The target is an alpha-2,3-sialyltransferase from Campylobacterales.

Target sequence (residues cited without a prefix): MQNIIIAGNGPSLKTINYQRLPKEYDVFRCNQFYFEDKYHLGKNIKAVFFNPGVFLEQYHTTKQLQFNNEYTIDKIICSTFKLPCY

Starting antibody Fv (heavy chain H:, light chain L:, each numbered sequentially): VH: QVQLVQSGAEVKKPGASVKVSCRASGYTSEDYMMSWVRQAPGQGLEWMGWIFPPLGYIDYSQKLQGRVTMTTDTSTNTVYMELRTLQSDDTAVYYCARLEYSDGSSGSSTFTEVWGQGTTVTVSS VL: DVVMTQSPLSLPVTLGQPASISCRSSQSVLYNGRNSYLNWFQQGPGQSPRRLIYKASNRASGVPDRFSGSGSGTDFTLKISRVEAEDVGVYYCMQSLDLPKTFGGGTKVEIK

Computed backbone of the complex, before any changes:
Amino acid sequence: MQNIIIAGNGPSLKTINYQRLPKEYDVFRCNQFYFEDKYHLGKNIKAVFFNPGVFLEQYHTTKQLQFNNEYTIDKIICSTFKLPCY
Amino acid sequence: QVQLVQSGAEVKKPGASVKVSCRASGYTSEDYMMSWVRQAPGQGLEWMGWIFPPLGYIDYSQKLQGRVTMTTDTSTNTVYMELRTLQSDDTAVYYCARLEYSDGSSGSSTFTEVWGQGTTVTVSS
Amino acid sequence: DVVMTQSPLSLPVTLGQPASISCRSSQSVLYNGRNSYLNWFQQGPGQSPRRLIYKASNRASGVPDRFSGSGSGTDFTLKISRVEAEDVGVYYCMQSLDLPKTFGGGTKVEIK
Repeated sequence: MQNIIIAGNGPSLKTINYQRLPKEYDVFRCNQFYFEDKYHLGKNIKAVFFNPGVFLEQYHTTKQLQFNNEYTIDKIICSTFKLPCY
Repeated sequence: QVQLVQSGAEVKKPGASVKVSCRASGYTSEDYMMSWVRQAPGQGLEWMGWIFPPLGYIDYSQKLQGRVTMTTDTSTNTVYMELRTLQSDDTAVYYCARLEYSDGSSGSSTFTEVWGQGTTVTVSS
Repeated sequence: DVVMTQSPLSLPVTLGQPASISCRSSQSVLYNGRNSYLNWFQQGPGQSPRRLIYKASNRASGVPDRFSGSGSGTDFTLKISRVEAEDVGVYYCMQSLDLPKTFGGGTKVEIK
């Protein structure tokens, strides 16, 4: 049993209808997800996907956010191609 | 403070292979990407590829795909770059470097860019 | 591949005078509308390169404030407000947004 929400970083995050979301779900984010103005899908992220070109900066930023308890992230994945995310 | 020490100069014949080592000394708590950059005599800098040991991620320049292999030995904090089927235009100084970083705006304040001293590889018949 | 074009190729300068180096990319290196992933490196004679500027305008640690970077998207400039003897060498721009990372052809700065 595994419901997954895969979210980009665009303005549609602000239009989420939380009442229509499943009771339990895993959250997948990408690239500079951490520039959101609030935790639109919470702080618990199952996986993040980073574009290879700027992988290291996003990796280190994400590690700092975990250290500061801003997010909990289970897996960090380097994409093999440029994601259309954000 | 991290330093990168590379293996010594190499002279090779066309068709041979070369394996250059890059050993990190000095401790850091941060994971880093090891990049390889080469510079032919009188020419500019060319990025060859990178390896990220914590996740096993490797990416090579398309130009060198199929001829280059990057590996690590974590027990000695060493990264290797092997270039096969050498040609005369592979004559260059080969650098290892930590090129990407997260600075104090979003990352660790202890992370700084570091370059190895370079390894001259000469390919001549 | 993103092509980086520098000008001039050679830049003779007088000590204490300003210097300016131009870099253009064949594609925008602006990421998510936020930062341009454009870097400037200096390579002194017989030395390994070192980064001067990252994300177009930020000085790397230990770089003197006489170095400044500007520009966004595709057009970038490195300025040295007052050239010192230690500034001789070749300067390279590099884009770090897309793989492969690509460098400009270099600008040789020398004291005339």

All structures and binding effects described here come from computational prediction rather than measurement.

Trial 1 makes the substitution H:F52→V in CDR-H2, which is predicted to be tolerated, leaving binding about the same. The phenylalanine packs against F55, L56 and Y59 on a target helix, whereas valine only grazes them. Neighbours may compensate, since H:M33 now reaches Y59 and H:W50 reaches F55 and L56. The starting design remains the incumbent, the best design so far and the basis for the next trial.

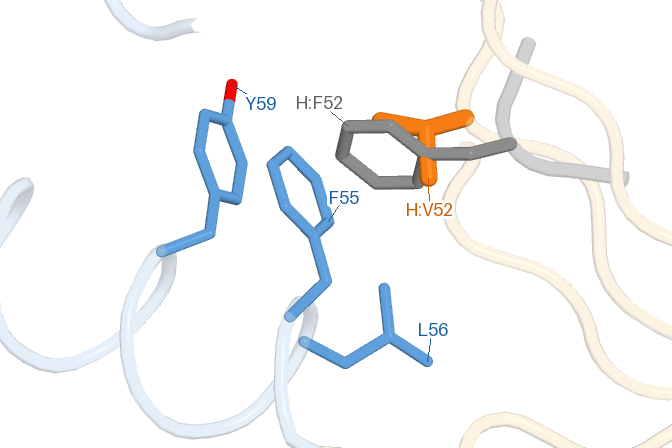
H:F52→V beside target F55, L56 and Y59, with the old side chain in gray, the new one in orange and target residues in blue. The close-ups each come from a single predicted structure, whose polar contacts are dashed; the text goes by what most predictions agree on, which may be fewer bonds.

Trial 2, H:F52→L + L:Y31→K, is predicted to bind worse and is discarded. In the incumbent, L:Y31 of CDR-L1 hydrogen-bonds to N31 and Q58 and lies against Q32 and V54. A flexible, charged lysine is plausibly a poor replacement for that ring, but the variant cannot be placed reliably on the target, and either substitution could be responsible.

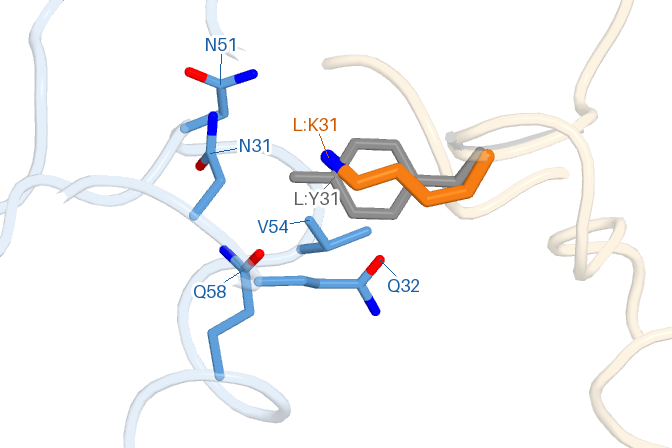
L:Y31→K near target N31, Q32, V54 and Q58, with the variant superimposed on the earlier pose.

In trial 3, H:E100→T + L:N32→G is predicted to improve binding and becomes the incumbent. Both positions lose contact: threonine in CDR-H3 scarcely reaches L56, and glycine gives up a hydrogen bond to Q32 and packing on Y86. However, H:Y101 now meets H60 and H:D103 hydrogen-bonds to Q64. Smaller side chains may let the loops settle more favorably, though neither substitution can be credited alone.

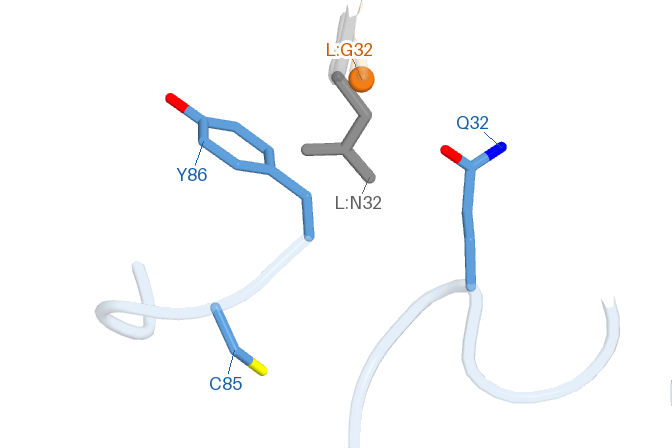
L:N32→G beside target Q32 and Y86.

Trial 4 tests H:F52→I + L:R34→M, which is predicted to be damaging and is not kept. Methionine preserves the arginine's packing on F35, but isoleucine only brushes F55 and L56 and misses Y59. H:D31 also leaves Y59, and L:Y31 loses its hydrogen bond to Q58. Poorer coverage of the helix is a possible cause, as is removal of the arginine's charge.

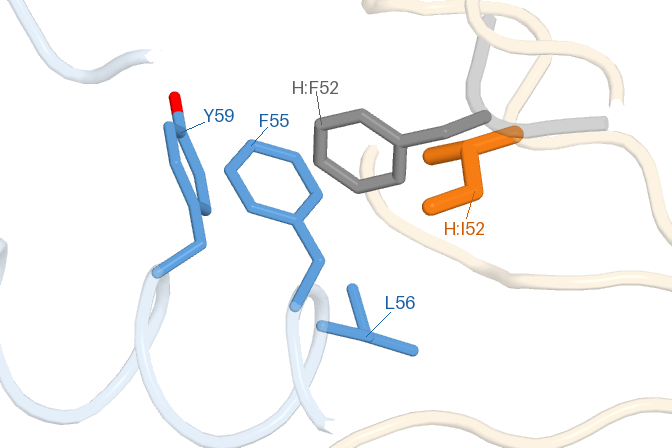
H:F52→I beside target F55, L56 and Y59.

Trial 5, H:S102→W + L:D98→T, is predicted to impair binding, so the incumbent stands. A small CDR-H3 serine at the edge of H60 becomes very bulky, while CDR-L3 loses the aspartate that forms a salt bridge with K82. Crowding or the missing charge could be to blame, but the modelled complex is too uncertain to tell.

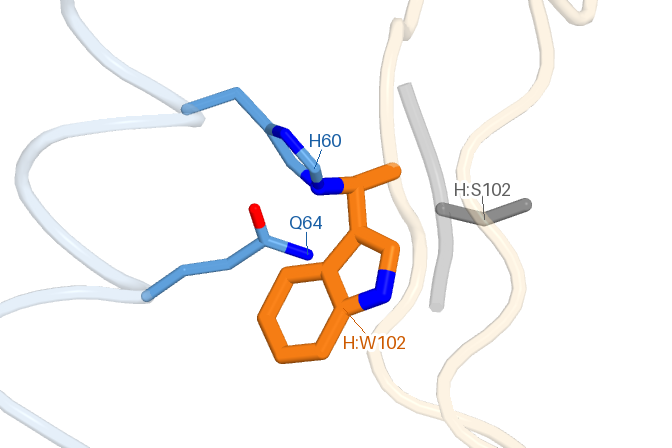
H:S102→W near target H60 and Q64.

With H:M33→L + L:K55→N, trial 6 is predicted to bind far worse and is rejected. The CDR-H1 methionine had packed on L56, and the CDR-L2 lysine had paired with E57. Leucine is less adaptable in shape, and neutral asparagine cannot form a salt bridge. No dependable pose emerges, so both explanations are conjecture.

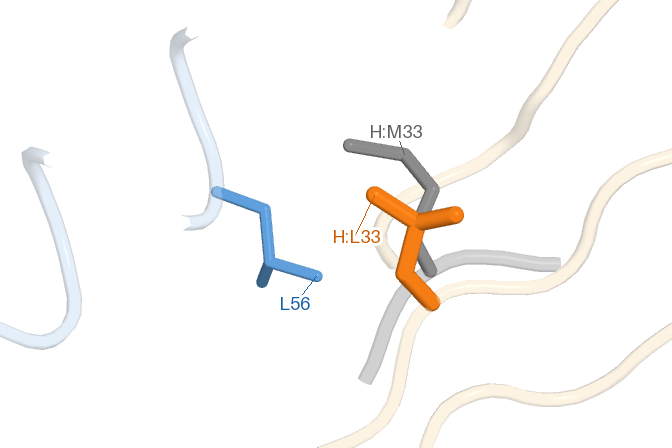
H:M33→L near target L56, with the variant superimposed on the earlier pose.

Trial 7 introduces H:P54→E + L:Y31→W, a pair that is predicted to be advantageous and is carried forward. The glutamate in CDR-H2 just reaches Y59, where proline had no consistent contact. Tryptophan gives up the tyrosine's hydrogen bonds to N31 and Q58 but spreads across N31, Q32, V54, Q58 and Y86. This patch seems to value a broad ring more than a hydroxyl, although the glutamate may also contribute.

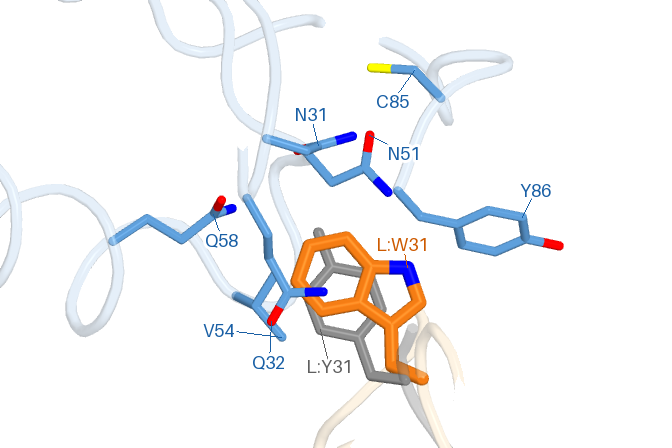
L:Y31→W among target N31, Q32, V54, Q58 and Y86.

Trial 8 makes H:F52→L on its own, and the variant is predicted to bind worse. Leucine retains F55 and L56 but loses Y59, as does H:D31. New links from H:D31 to K63 and from H:E54 to Y59 apparently do not compensate, and phenylalanine stays. Size alone cannot explain the result, because the smaller valine is tolerated in trial 1. Packing on Y59 may be the difference, since H:M33 supplies it in that variant.

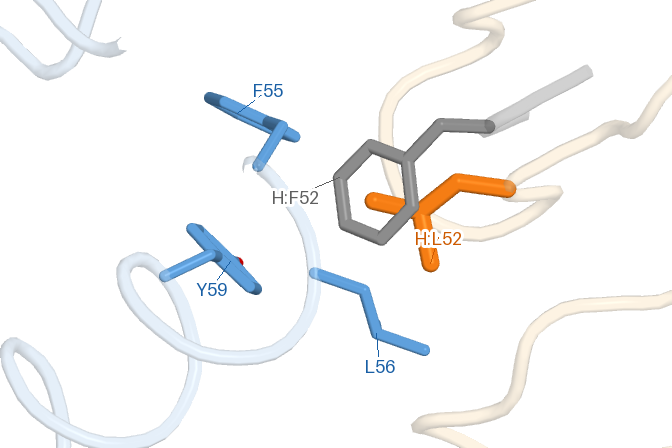
H:F52→L beside target F55, L56 and Y59.

In trial 9, H:M33→D + H:S105→F is predicted to bind better, making it the new incumbent. Aspartate keeps the contact with L56 and adds a hydrogen bond to H60. Phenylalanine gives a previously unengaged CDR-H3 position a surface that packs on T61, Q64 and L65, probably burying more of the helix. The pose also shifts, bringing H:W50 onto L56 and E57 and drawing H:D31 off Y59, so the gain cannot be assigned to a single contact.

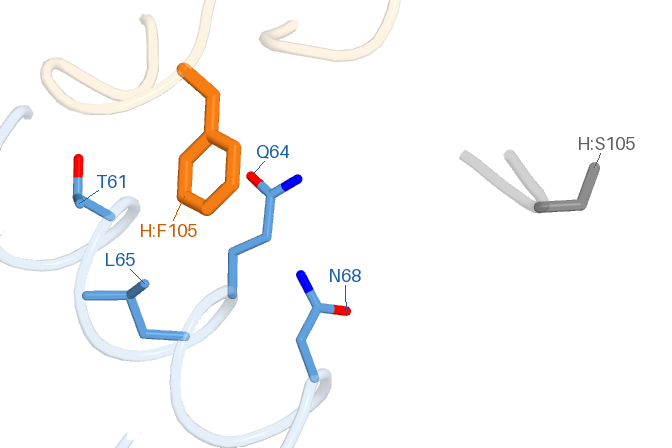
H:S105→F beside target T61, Q64 and L65, with the old binder superimposed on the new pose.

Trial 10, H:S102→T + L:Y37→F, is predicted to be severely damaging and is dropped. Threonine extends the serine's contact with H60 to T61 and hydrogen-bonds to Q64. Meanwhile, H:D103 loses its backbone hydrogen bond with E57, and H:G104 loses its own with T61. Phenylalanine in CDR-L1 still packs on V54 but lacks the hydroxyl that bonded to Q32. The local gain at H:102 appears to be outweighed by these polar losses.

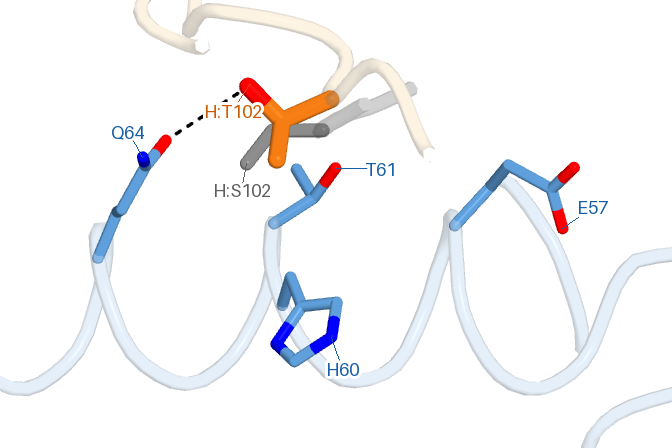
H:S102→T among target E57, H60, T61 and Q64.

The single substitution in trial 11, L:N35→L, is predicted to impair binding and is not adopted. Leucine in CDR-L1 packs on target F35, which asparagine hardly touches, and this looks like a good hydrophobic match. Yet the backbone hydrogen bonds from H:D103 to E57 and H:G104 to T61 disappear again. Extra packing on the light-chain side may unseat CDR-H3.

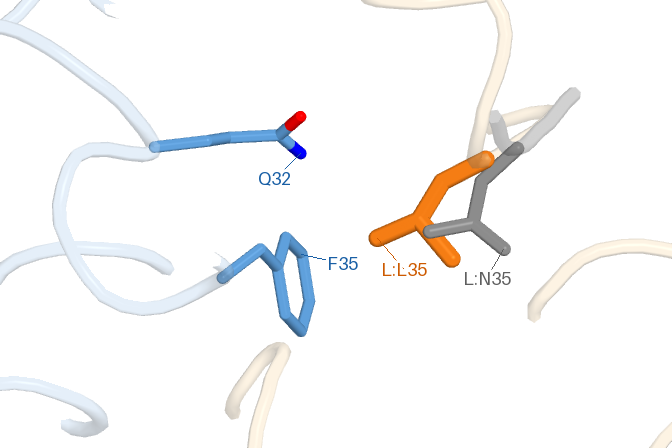
L:N35→L beside target Q32 and F35.

Trial 12 combines H:Y57→I + L:L97→N and is predicted to bind much worse, leaving the incumbent in place. The CDR-H2 tyrosine spans F55, L56 and C78, whereas isoleucine holds only F55. Asparagine in CDR-L3 stays marginal near G53 and V54, like the leucine before it. H:D33 and H:F52 also lose their contacts with H60, suggesting a wider loosening of the heavy chain, though the two substitutions are not separated.

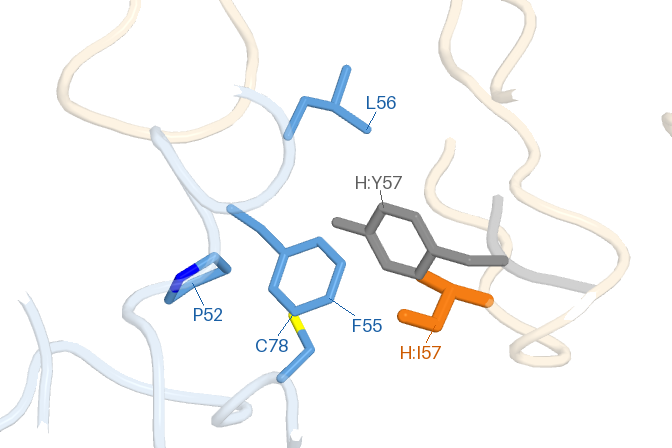
H:Y57→I near target F55, L56 and C78.

For trial 13, H:D31→T + L:L99→N, the prediction is worse binding, and neither is retained. Threonine loses the aspartate's faint contact with H60. In CDR-L3, leucine had rested on G53, while asparagine merely skims P52 and G53. A nonpolar side chain probably suits this exposed stretch of backbone better. H:D103 also loses its backbone bond with E57, despite new hydrogen bonds from CDR-H2.

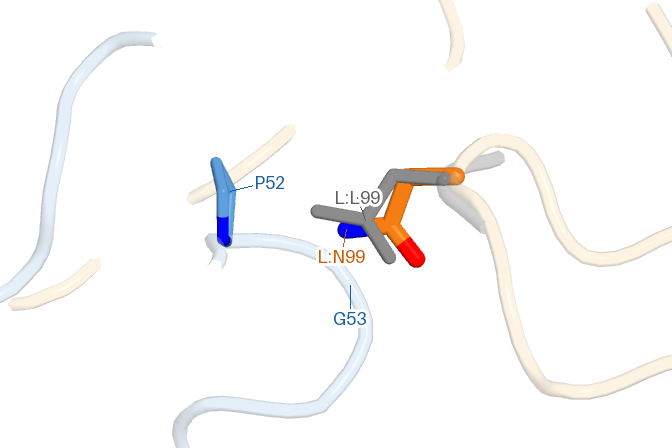
L:L99→N beside target P52 and G53.

Trial 14, H:L55→V + L:G32→L, is predicted to be damaging and is set aside. Valine in CDR-H2 keeps F55 and Y59 and adds I76, while leucine packs on Y86 more fully than glycine does. These local contacts do not explain the result. The cost may lie elsewhere, as H:W50 and H:T100 leave E57 and H:S102 leaves H60.

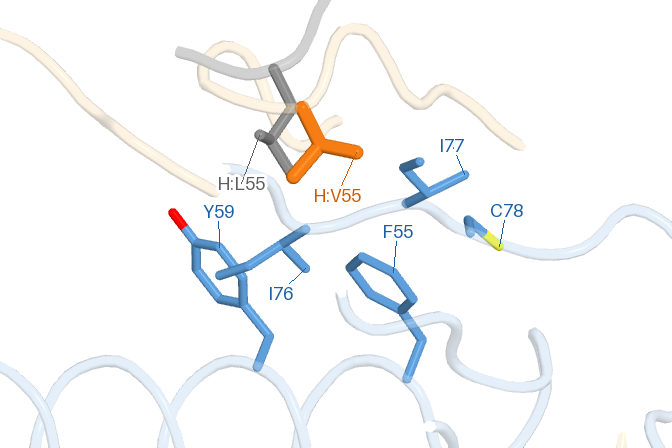
H:L55→V near target F55, Y59 and I76, with the old binder superimposed on the new pose.

Trial 15 makes H:Y57→H, which is predicted to improve binding and enters the incumbent. Histidine packs on F55 and C78 as tyrosine does, but no longer on L56. Comparison with isoleucine in trial 12 suggests that a flat ring reaching C78 suits this position. The contacts do not reveal why the smaller ring is preferred.

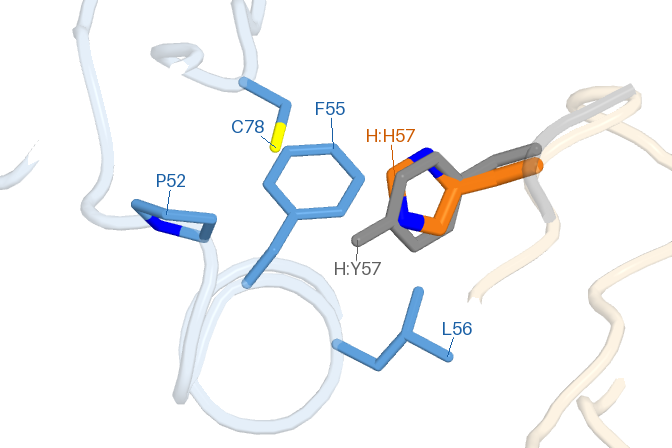
H:Y57→H near target F55, L56 and C78.

In trial 16, H:Y32→D + H:L55→T is predicted to impair binding severely and is discarded. Neither residue at H:32 in CDR-H1 makes lasting contact with the target, though the tyrosine could support the loop's shape. Threonine gains a hydrogen bond to Y59 but loses the leucine's packing on F55, and the antibody adopts a different pose. A polar side chain may be a poor match for this aromatic pair.

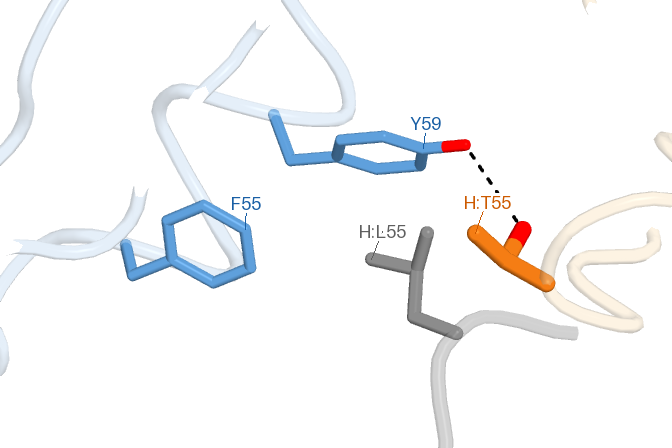
H:L55→T beside target F55 and Y59.

Trial 17 tests H:W50→R + H:T100→I, which is predicted to bind far worse and is not kept. The CDR-H2 tryptophan packs on L56, whereas arginine only grazes P52, G53, F55 and L56, placing a charge by a largely nonpolar surface. Isoleucine loses the threonine's contact with H60, and H:S102 comes away from H60 too. Either substitution could weaken the hold on the helix.

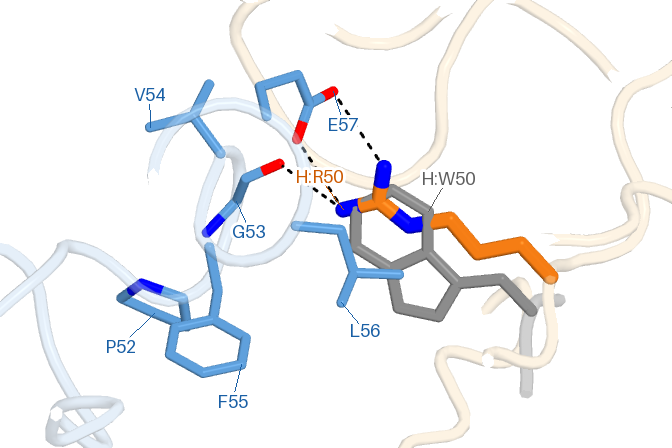
H:W50→R near target P52, G53, F55 and L56.

Trial 18, H:T100→E + H:F105→S, restores two starting residues and is predicted to bind worse, so the incumbent holds. Glutamate contacts L56 instead of H60, and serine barely reaches Q64 where phenylalanine covered T61, Q64 and L65. The CDR-H3 backbone bonds to E57 and T61 are lost, and H:D103 sits near the like charge of E57. A regained salt bridge between L:K55 and E57 seems insufficient to offset this.

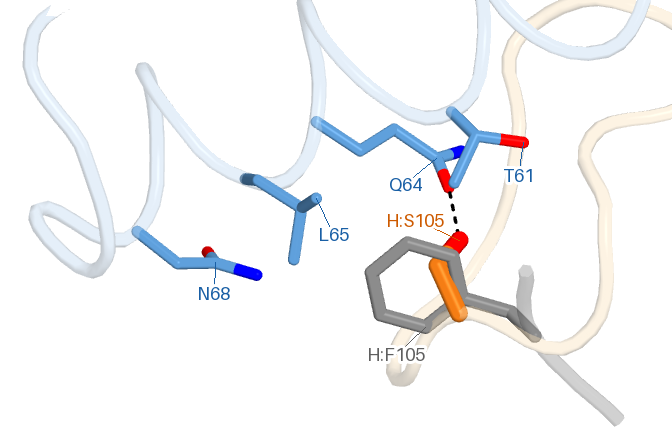
H:F105→S beside target T61, Q64 and L65.

The best design overall is that of trial 15, carrying H:M33→D + H:P54→E + H:Y57→H + H:E100→T + H:S105→F + L:Y31→W + L:N32→G. It is predicted to bind far better than the starting antibody, and its interface is modelled with confidence.

Final sequences: VH: QVQLVQSGAEVKKPGASVKVSCRASGYTSEDYDMSWVRQAPGQGLEWMGWIFPELGHIDYSQKLQGRVTMTTDTSTNTVYMELRTLQSDDTAVYYCARLTYSDGFSGSSTFTEVWGQGTTVTVSS VL: DVVMTQSPLSLPVTLGQPASISCRSSQSVLWGGRNSYLNWFQQGPGQSPRRLIYKASNRASGVPDRFSGSGSGTDFTLKISRVEAEDVGVYYCMQSLDLPKTFGGGTKVEIK

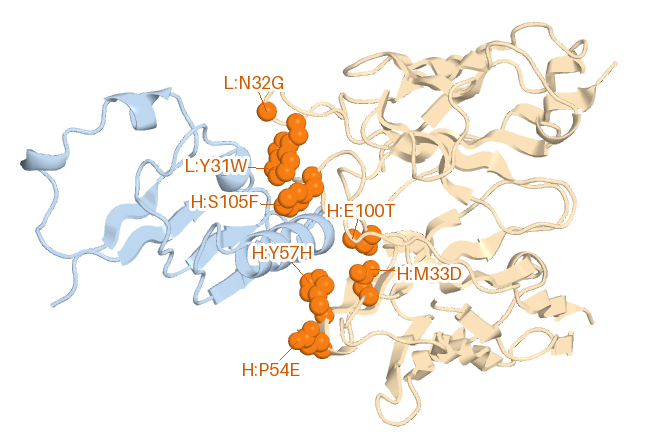
The final complex, with the target in pale blue, the binder in pale orange and side chains that differ from the start as orange spheres.

Against this target, the predictions favor aromatic and nonpolar coverage of the helix face formed by F55, L56 and Y59. H:W50, H:F52 and H:L55 provide it, with a compact ring at H:57 extending to C78. Further along the helix, they favor small polar side chains around H60 (H:D33, H:T100 and H:S102) and an aromatic H:F105 over T61, Q64 and L65. The backbone hydrogen bonds from H:D103 and H:G104 to E57 and T61 appear especially worth preserving.

On the light chain, the favored arrangement has a broad ring at L:31 across N31, Q32, V54, Q58 and Y86, with glycine beside it at L:32. It keeps L:Y37 on V54, L:R34 on F35, nonpolar L:L99 on P52 and G53, L:K101 bonded to the G53 backbone, and acidic L:D98 opposite K82. Many of these preferences rest on paired substitutions and remain tentative. The predictions argue against replacing H:F52 with leucine, putting charged or polar residues at H:50 or H:55, enlarging H:S102, and adding local packing at the expense of the CDR-H3 hydrogen bonds.